# Reshaping an antibody Fv against an Enterovibrio HPr domain-containing protein

Our target is an HPr domain-containing protein from Enterovibrio: MEEHVKAKVWLTGGFDLHVRPAARLARLMQGYDARVELAETVDGPWVCATRQAALVRLKLRSDYPVYIRASGQDKIAAMSVIVDCLEGVDCQQRENR

The starting Fv, numbered sequentially along each chain: VH: EVQLVQSGPELKKPGASVKVSCKASGYGATKHIMNWVRQAPGQGLEWMGWINMDTGKQTYADDFKGRFVFSLDTSVSTAYLQISSLKAEDTAVYYCERPTFRSNWGQGTLVTVSS VL: DIQVTQSPSSLSASVGDRVTITCITSTDVDGFVNWYQQKPGKVPKLLISGSSFLHPGVPSRFSGSGSGTDFTLTISSLQPEDVATYYCLQDLGPPLTFGQGTKVEIK

The predicted pose of the binder on its target:
């Protein structure tokens, strides 16, 4: 079993990982041979990024980071994509901006 | 991409105050943590603390609680570091830094404190 | 506060040599160690985050490893443009702590 690569990202203010961005993220991550997981704390619980319903249940806020870990053959590529998505506009579409 | 442009160098006498600015530009520039990092001449990097550019919440390292104050002006996407009661040992380059996957550093602001 | 001890403080090596820099934390930091490169007269640049995640655009001769309290930055084949001071940072949570730095020079 390969080791995880880990990252810590900050979501934009006023944005949670709601149904639409969660669905987009889940679909995007299905394209990688990697297990990508998110958590509210460094200790978990860890939620698989391909599980839209589980993503929506995370209480991610701009005032603390989201923790990400990835394992598997595509872990580096998947990490780059999810971090770009979460820090960029594509996944952090503002509901009221 | 996000760019961080800091105010120019400052020459100050002990006891004075200084305010260093860090203007963030680019899409999403005001929506992240902004670190402040000090580097005294010939020395290593020292984390001073951060400000949340979205909420304004400030966090300070113990050695920087007191004379060092972080602030922000969201209307111009600018973070500030104010140092009061300047001492000679405050002479350093002060950096702002976006501490994420897309880590970006300001160019640094040299503050020189001498009599 | 989490103490971070970086070694060596300086090293001199030939082009093509393998270079290893270590970073020891006083407590487990869950792999949240970043590595920065600061070339002379320049601002620091992030190379590696999460102990082993090599950022896009960083040459593949750089790698990071480690777990628990022991972390390593490796340059597999030192190049002239790698002359710099390297810093580790524990990034688990505030306060954050930089190592003291390692100055790397070419013989």
């Amino acid at each position: 079993m390969e080791e995880h690569v880990k990252a810590k990202v900050w979501l934009t203010g006023g944005f949670d990982l709601h149904v639409r961005p969660a669905a987009r993220l889940a679909r995007l991550m299905q394209g990688y041979d990697a297990r990508v997981e998110l958590a509210e704390t460094v200790d978990g619980p860890w939620v698989c990024a391909t599980r839209q319903a589980a993503l929506v249940r995370l209480k991610l806020r701009s005032d603390y980071p989201v923790y990400i870990r990835a394992s598997g053959q595509d872990k580096i590529a998947a990490m780059s994509v999810i971090v770009d998505c979460l820090e960029g506009v594509d996944c952090q579409q503002r509901e009221n901006r | 991409e996000v760019q961080l442009v800091q105010s120019g160098p400052e020459l100050k006498k002990p006891g004075a105050s200084v305010k260093v600015s860090c203007k963030a530009s680019g899409y999403g520039a005001t929506k992240h943590i902004m670190n402040w990092v000090r580097q005294a001449p010939g020395q290593g990097l020292e984390w001073m603390g951060w400000i949340n550019m979205d909420t304004g919440k400030q966090t300070y390292a113990d050695d920087f609680k007191g004379r060092f104050v972080f602030s922000l002006d969201t209307s111009v996407s600018t973070a500030y570091l104010q140092i009061s009661s300047l001492k000679a040992e405050d002479t350093a380059v002060y950096y702002c830094e976006r501490p994420t996957f897309r880590s970006n550093w300001g160019q640094g602001t040299l503050v020189t404190v001498s009599s | 506060d989490i103490q971070v001890t970086q070694s060596p403080s300086s090293l001199s090596a030939s082009v093509g040599d393998r270079v290893t820099i270590t970073c020891i934390t006083s407590t487990d930091v869950d792999g949240f160690v970043n590595w920065y490169q600061q070339k002379p007269g320049k601002v620091p640049k992030l190379l590696i985050s999460g102990s082993s995640f090599l950022h896009p655009g960083v040459p593949s001769r750089f790698s990071g490893s480690g777990s628990g309290t022991d972390f390593t930055l490796t340059i597999s084949s030192l190049q002239p443009e790698d002359v710099a001071t390297y810093y580790c940072l524990q990034d688990l949570g505030p306060p954050l702590t930089f190592g003291q730095g390692t100055k790397v020079e070419i013989k």

Every structure and outcome here is a computer prediction, with nothing measured in the lab.

## 1. Heavy-chain Phe101→Ile + light-chain Gly50→Arg + Phe53→Pro

We begin with CDR-H3, where Phe101 rests on target Val83. In CDR-L2, Gly50 grazes target Lys6, and Phe53 covers the helix bearing Ile76, Met79 and Ser80.

The combination is predicted to be severely damaging, so we keep the starting design. No reliable binding arrangement emerges. Arginine might repel Lys6, or proline might distort the loop, but we cannot separate the causes.

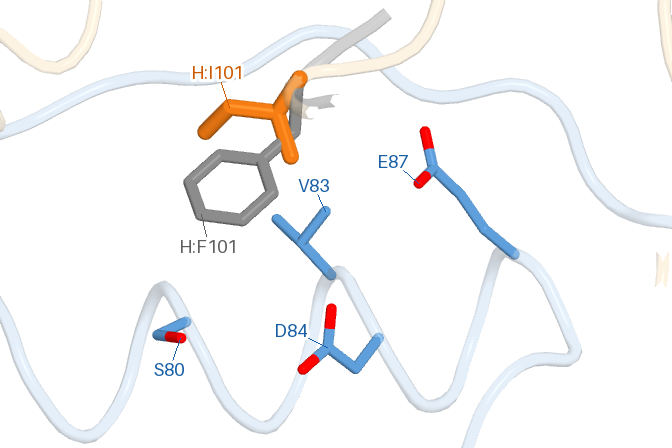
Heavy-chain Phe101→Ile near target Val83, with the old side chain gray, the new one orange and target residues blue. In every panel, a dashed line is a polar contact in that particular model; only those that persist from model to model count as bonds in the text.

## 2. Heavy-chain Ile33→His + Asp54→Gln + light-chain Ser49→Gln

Ile33, in CDR-H1, leans on target Trp10. Asp54, in CDR-H2, touches target Gly13 and hydrogen-bonds to Ser62, while framework Ser49 brushes target Lys6.

These mutations are predicted to be tolerated, without displacing the running best. His33 keeps Trp10, and both it and Gln54 reach target Thr12, perhaps offsetting the lost Ser62 bond. Gln49 stays peripheral.

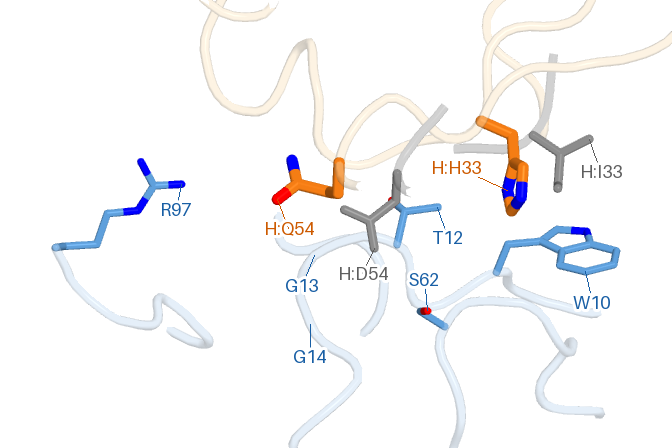
Heavy-chain Ile33→His + Asp54→Gln near target Trp10, Thr12, Gly13 and Ser62.

## 3. Light-chain Phe53→Ile

Now we trade the ring lying across target Ile76, Met79 and Ser80 for a smaller, branched side chain.

The swap is predicted to be harmless, and the running best stands. Ile53 holds only Met79, but heavy-chain Phe101 picks up target Ser80. Apparently this patch can do without an aromatic ring at 53.

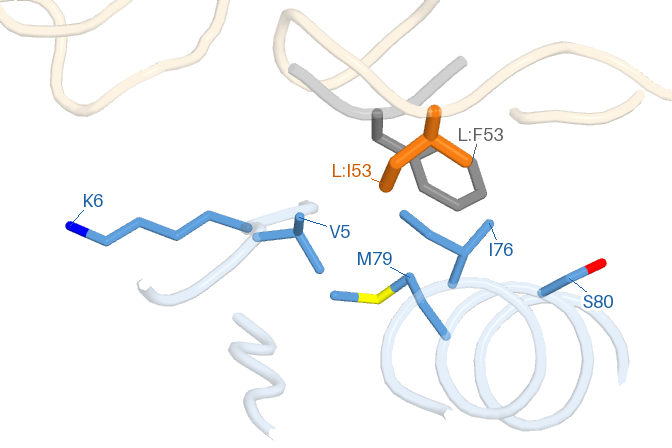
Light-chain Phe53→Ile beside target Ile76, Met79 and Ser80.

## 4. Heavy-chain Ile33→Phe + Thr100→Val + light-chain Ser49→Gln

Ile33 and CDR-H3's Thr100 both contact target Trp10, and Thr100 also hydrogen-bonds to Glu87. Ser49 lies at the edge, by target Lys6.

This variant underperforms in silico and is dropped. The model cannot place it confidently. Since Gln49 was tolerated earlier, suspicion falls on phenylalanine's bulk or valine's lack of a hydroxyl.

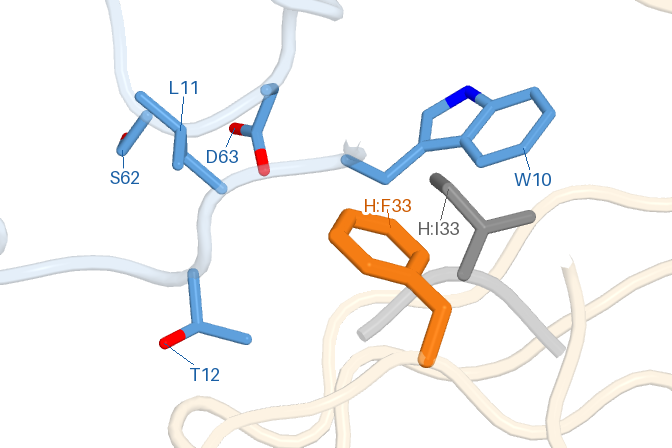
Heavy-chain Ile33→Phe near target Trp10 and Thr12.

## 5. Heavy-chain Tyr27→Leu + Phe101→Ile + light-chain Ser49→Gln

Tyr27, in CDR-H1, sits against target Val89, Phe101 against Val83, and Ser49 just within reach of Lys6.

The predicted effect is neutral, so we stay with the starting design. Leu27 only skims Val89, Ile101 retains Val83, and Gln49 remains marginal. That points toward the light-chain mutations as the trouble in variant 1.

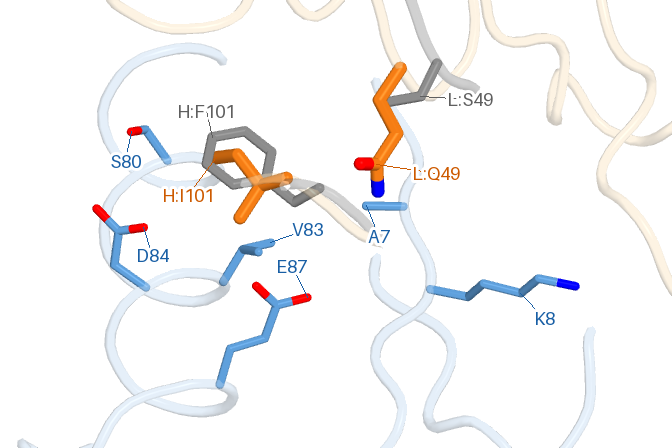
Heavy-chain Phe101→Ile + light-chain Ser49→Gln near target Val83, Ala7 and Lys8.

## 6. Light-chain Asp30→Lys

In CDR-L1, Asp30 makes a backbone hydrogen bond to target Lys6, touches Val42 and sits close to Asp43, another negative charge.

Reversing its charge is predicted to be strongly advantageous, giving a new running best. Lys30 keeps the first two contacts and forms a salt bridge with Asp43. The likely explanation is that repulsion has become attraction.

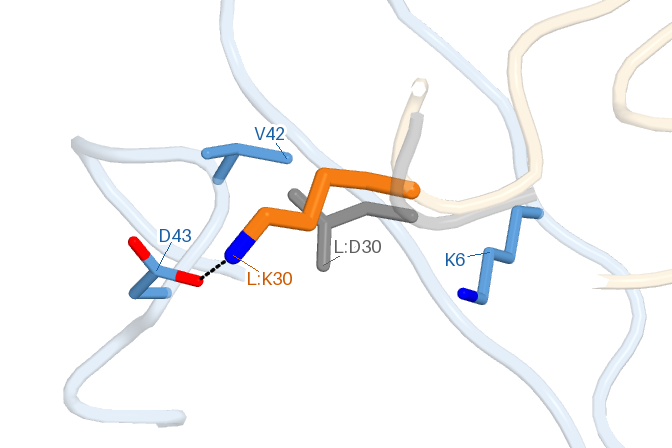
Light-chain Asp30→Lys beside target Lys6, Val42 and Asp43.

## 7. Heavy-chain Arg98→Glu + Phe101→Ser + light-chain Asp91→His

In the running best, CDR-H3's Arg98 pairs with target Glu87, and Phe101 spans target Ala7, Met79, Ser80 and Val83. Asp91, in CDR-L3, holds target Lys8 by a salt bridge and a backbone hydrogen bond.

By the model, this variant is less likely to bind, and we discard it. Glu98 loses steady contact, Ser101 trades packing for hydrogen bonds to Glu87, and His91 meets Lys8 without a salt bridge. Any of these could contribute.

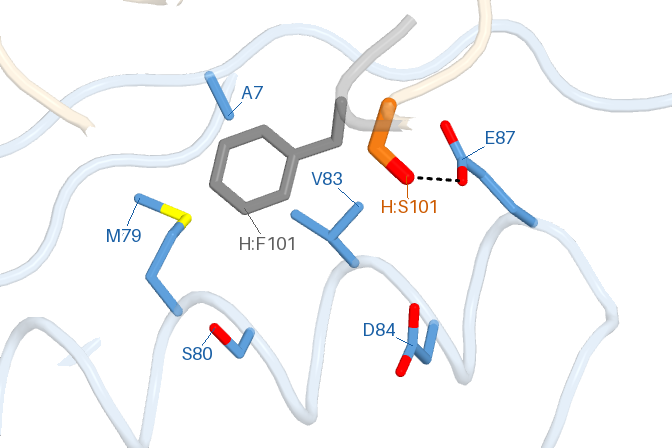
Heavy-chain Phe101→Ser near target Val83 and Glu87.

## 8. Heavy-chain Thr55→Val

Thr55, in CDR-H2, lightly touches target Ser62 and Asp63. Valine has a similar shape, with a methyl replacing the hydroxyl.

The mutation is predicted to be harmful and is left behind. Val55 grazes only Ser62. A hydroxyl may suit this polar loop, though such faint contacts explain little.

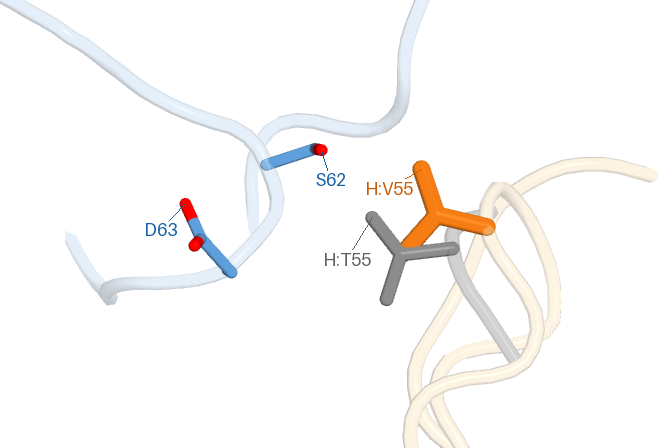
Heavy-chain Thr55→Val beside target Ser62 and Asp63.

## 9. Heavy-chain Phe101→Ser + light-chain Phe32→Glu + Phe53→Ile

Here three rings change. Phe101 covers the target's Val83 patch, and Phe53 meets target Val5, Ile76 and Met79. Phe32, in CDR-L1, nestles among target Lys6, Ala7, Lys8, Val42 and Tyr67.

The predicted effect is sharply negative, and the running best stays. No dependable complex forms in the model. Burying a charge at 32 could be costly, as could removing so much nonpolar surface at once.

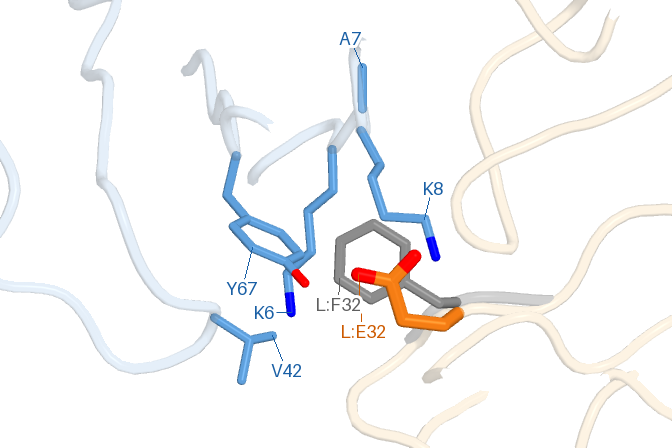
Light-chain Phe32→Glu, overlaid on the earlier design's pose, among target Lys6, Lys8, Val42 and Tyr67.

## 10. Heavy-chain Lys31→Leu + Phe101→Gln + light-chain Leu92→Asp

Lys31, in CDR-H1, rests on target Thr12, and Phe101 on the Val83 patch. Leu92, in CDR-L3, touches target Val42 and bonds through the backbone to Lys8.

The trio underperforms in silico, so we set it aside. Leu31 loses contact, while Gln101 keeps Val83 and gains a backbone bond to target Glu87. Asp92 gives up Val42, and light-chain Lys30 loses its salt bridge, plausibly because the new acid disturbs that corner.

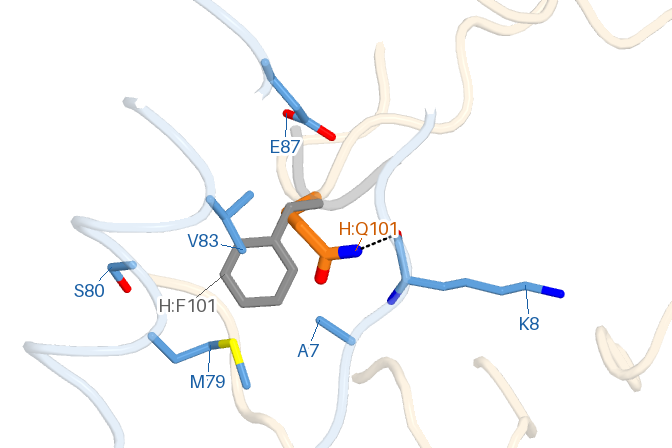
Heavy-chain Phe101→Gln near target Lys8, Val83 and Glu87.

## 11. Heavy-chain Arg102→His + light-chain Phe32→Tyr + Gly93→Asp

Arg102, in CDR-H3, forms a salt bridge with target Asp84. Phe32 lies between target Lys8, Val42 and their neighbors, and CDR-L3's Gly93 skims Lys8.

This set is predicted to be damaging and is not kept. His102 offers Asp84 only a hydrogen bond, Tyr32 loses target Ala7, and Asp93 makes no lasting contact. The missing charge pair is one possible cause.

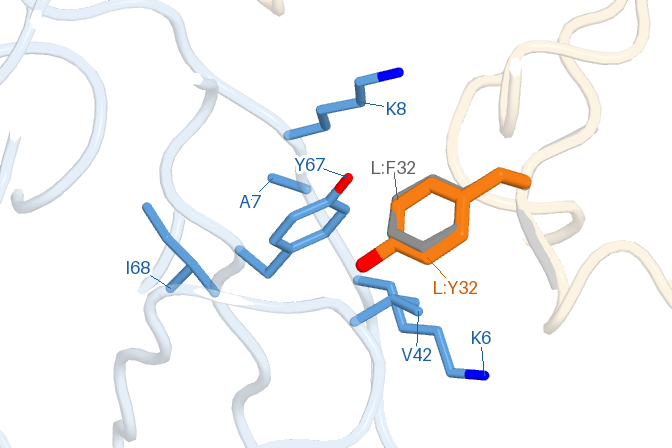
Light-chain Phe32→Tyr among target Lys6, Ala7, Lys8, Val42 and Tyr67.

## 12. Light-chain Asp91→Glu

What happens if the acid paired with target Lys8 grows by one carbon?

The model finds the variant less likely to bind, so Asp91 stays. Glu91 keeps the backbone bond and packs against Lys8, but the salt bridge disappears. Charge alone seems insufficient; the longer side chain may fit poorly.

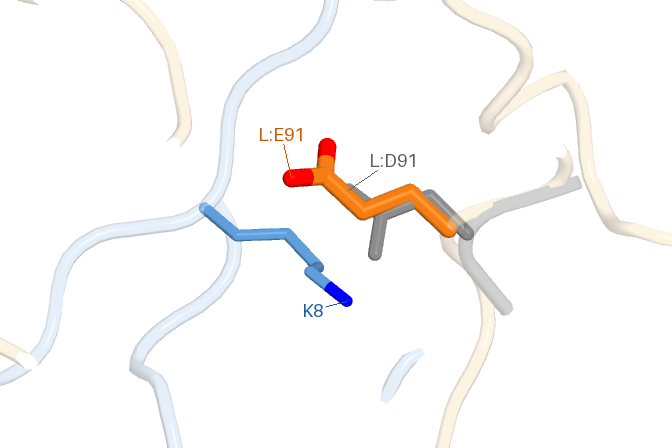
Light-chain Asp91→Glu beside target Lys8.

## 13. Light-chain Asp91→Tyr

Next, that same partner of target Lys8 becomes a large, uncharged aromatic.

Tyrosine is predicted to be harmful, leaving the running best unchanged. It preserves the backbone bond and lies against Lys8 without a salt bridge. Together with glutamate, this suggests that extra bulk is unwelcome here.

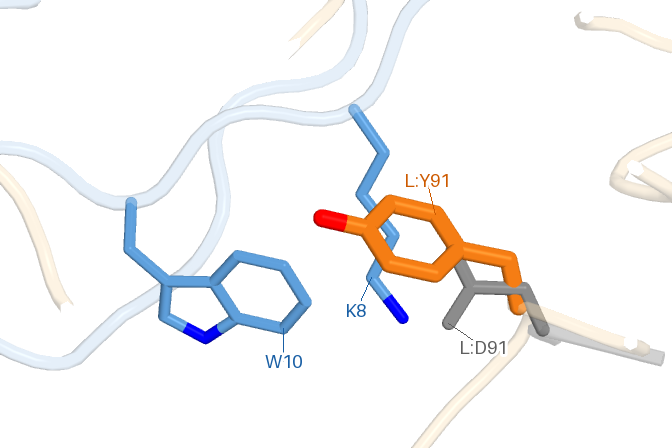
Light-chain Asp91→Tyr near target Lys8 and Trp10.

## 14. Light-chain Lys30→Asn

We return to Lys30, which contacts target Lys6 and Val42 and pairs with Asp43.

The predicted effect is negative, and we keep lysine. Asn30 retains Lys6 and Val42 but loses the salt bridge. So the positive charge probably contributes something beyond relieving the original repulsion.

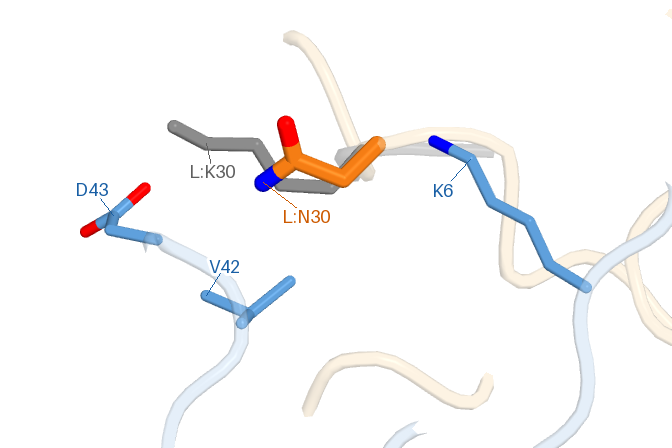
Light-chain Lys30→Asn beside target Lys6, Val42 and Asp43.

## 15. Heavy-chain Phe101→Gln

This time glutamine alone replaces the ring covering target Ala7, Met79, Ser80 and Val83.

It outperforms the running best in silico and takes its place. Gln101 keeps Val83, hydrogen-bonds to the backbone of target Lys8, and meets Glu87 through packing and a backbone bond. Glutamine seems long enough to pack while adding polar links that a phenyl ring cannot. Its companions presumably masked this benefit in variant 10.

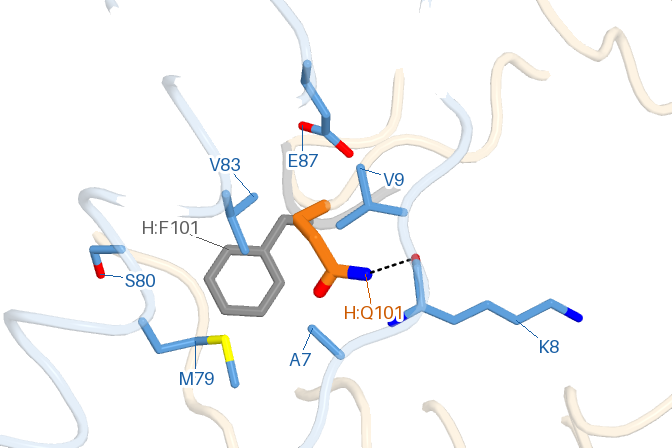
Heavy-chain Phe101→Gln near target Lys8, Val83 and Glu87.

## 16. Heavy-chain Lys31→Leu + Pro99→Asp + light-chain Asp91→Asn

Lys31 now touches target Thr12 and Gly13, bonding backbone to backbone with the latter. Pro99, in CDR-H3, grazes target Trp10, and Asp91 still pairs with Lys8.

Together, these mutations are predicted to be helpful, and we carry all three forward. Asp99 packs against Trp10. Leu31 barely reaches Thr12, but heavy-chain Thr30 and His32 take up that contact, and His32 bonds to the backbone of target Glu87. Asn91 keeps only the backbone bond to Lys8, so compact size may matter more than charge there. No single mutation can claim the gain.

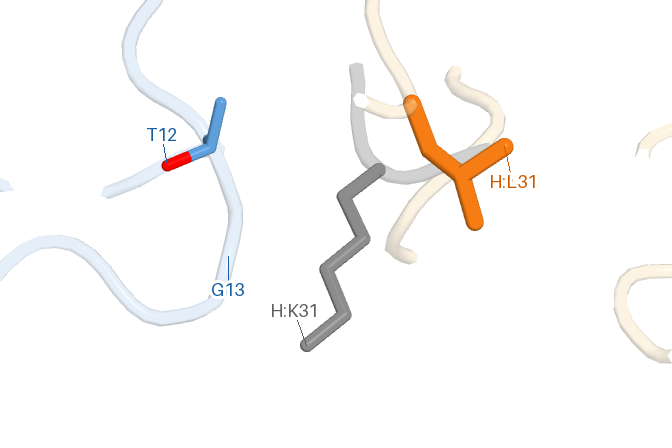
Heavy-chain Lys31→Leu near target Thr12 and Gly13.

## What the predictions favor

Variant 16 is the overall best, with a confidently modelled interface, and it far outperforms the start in silico. It carries heavy-chain Lys31→Leu + Pro99→Asp + Phe101→Gln and light-chain Asp30→Lys + Asp91→Asn.

Its sequence: VH: EVQLVQSGPELKKPGASVKVSCKASGYGATLHIMNWVRQAPGQGLEWMGWINMDTGKQTYADDFKGRFVFSLDTSVSTAYLQISSLKAEDTAVYYCERDTQRSNWGQGTLVTVSS VL: DIQVTQSPSSLSASVGDRVTITCITSTDVKGFVNWYQQKPGKVPKLLISGSSFLHPGVPSRFSGSGSGTDFTLTISSLQPEDVATYYCLQNLGPPLTFGQGTKVEIK

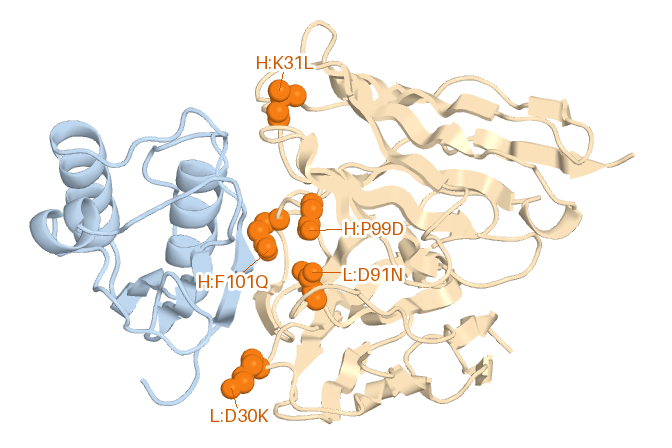
The final complex, with the target pale blue, the binder pale orange and mutated side chains as orange spheres.

The clearest predicted preferences are a positive light-chain 30 facing target Asp43, and a glutamine at heavy-chain 101 that packs on target Val83 while hydrogen-bonding to Lys8 and Glu87. Light-chain 91, beside target Lys8, appears to need something compact, such as aspartate or asparagine.

Other positions rest on weaker evidence, from retained contacts and combined mutations. The model favors phenylalanine at light-chain 32 and leucine at 92 against target Val42, and a hydrophobic light-chain 53 on target Met79. Heavy-chain His32, Ile33, Trp50 and Asp99 surround target Trp10, heavy-chain Thr100 meets Glu87, and heavy-chain Arg102 pairs with Asp84.

The predictions argue against an acid at light-chain 30, larger residues at light-chain 91 and valine at heavy-chain 55. More tentatively, they discourage acids at light-chain 32 and 92, and removing several interface rings at once.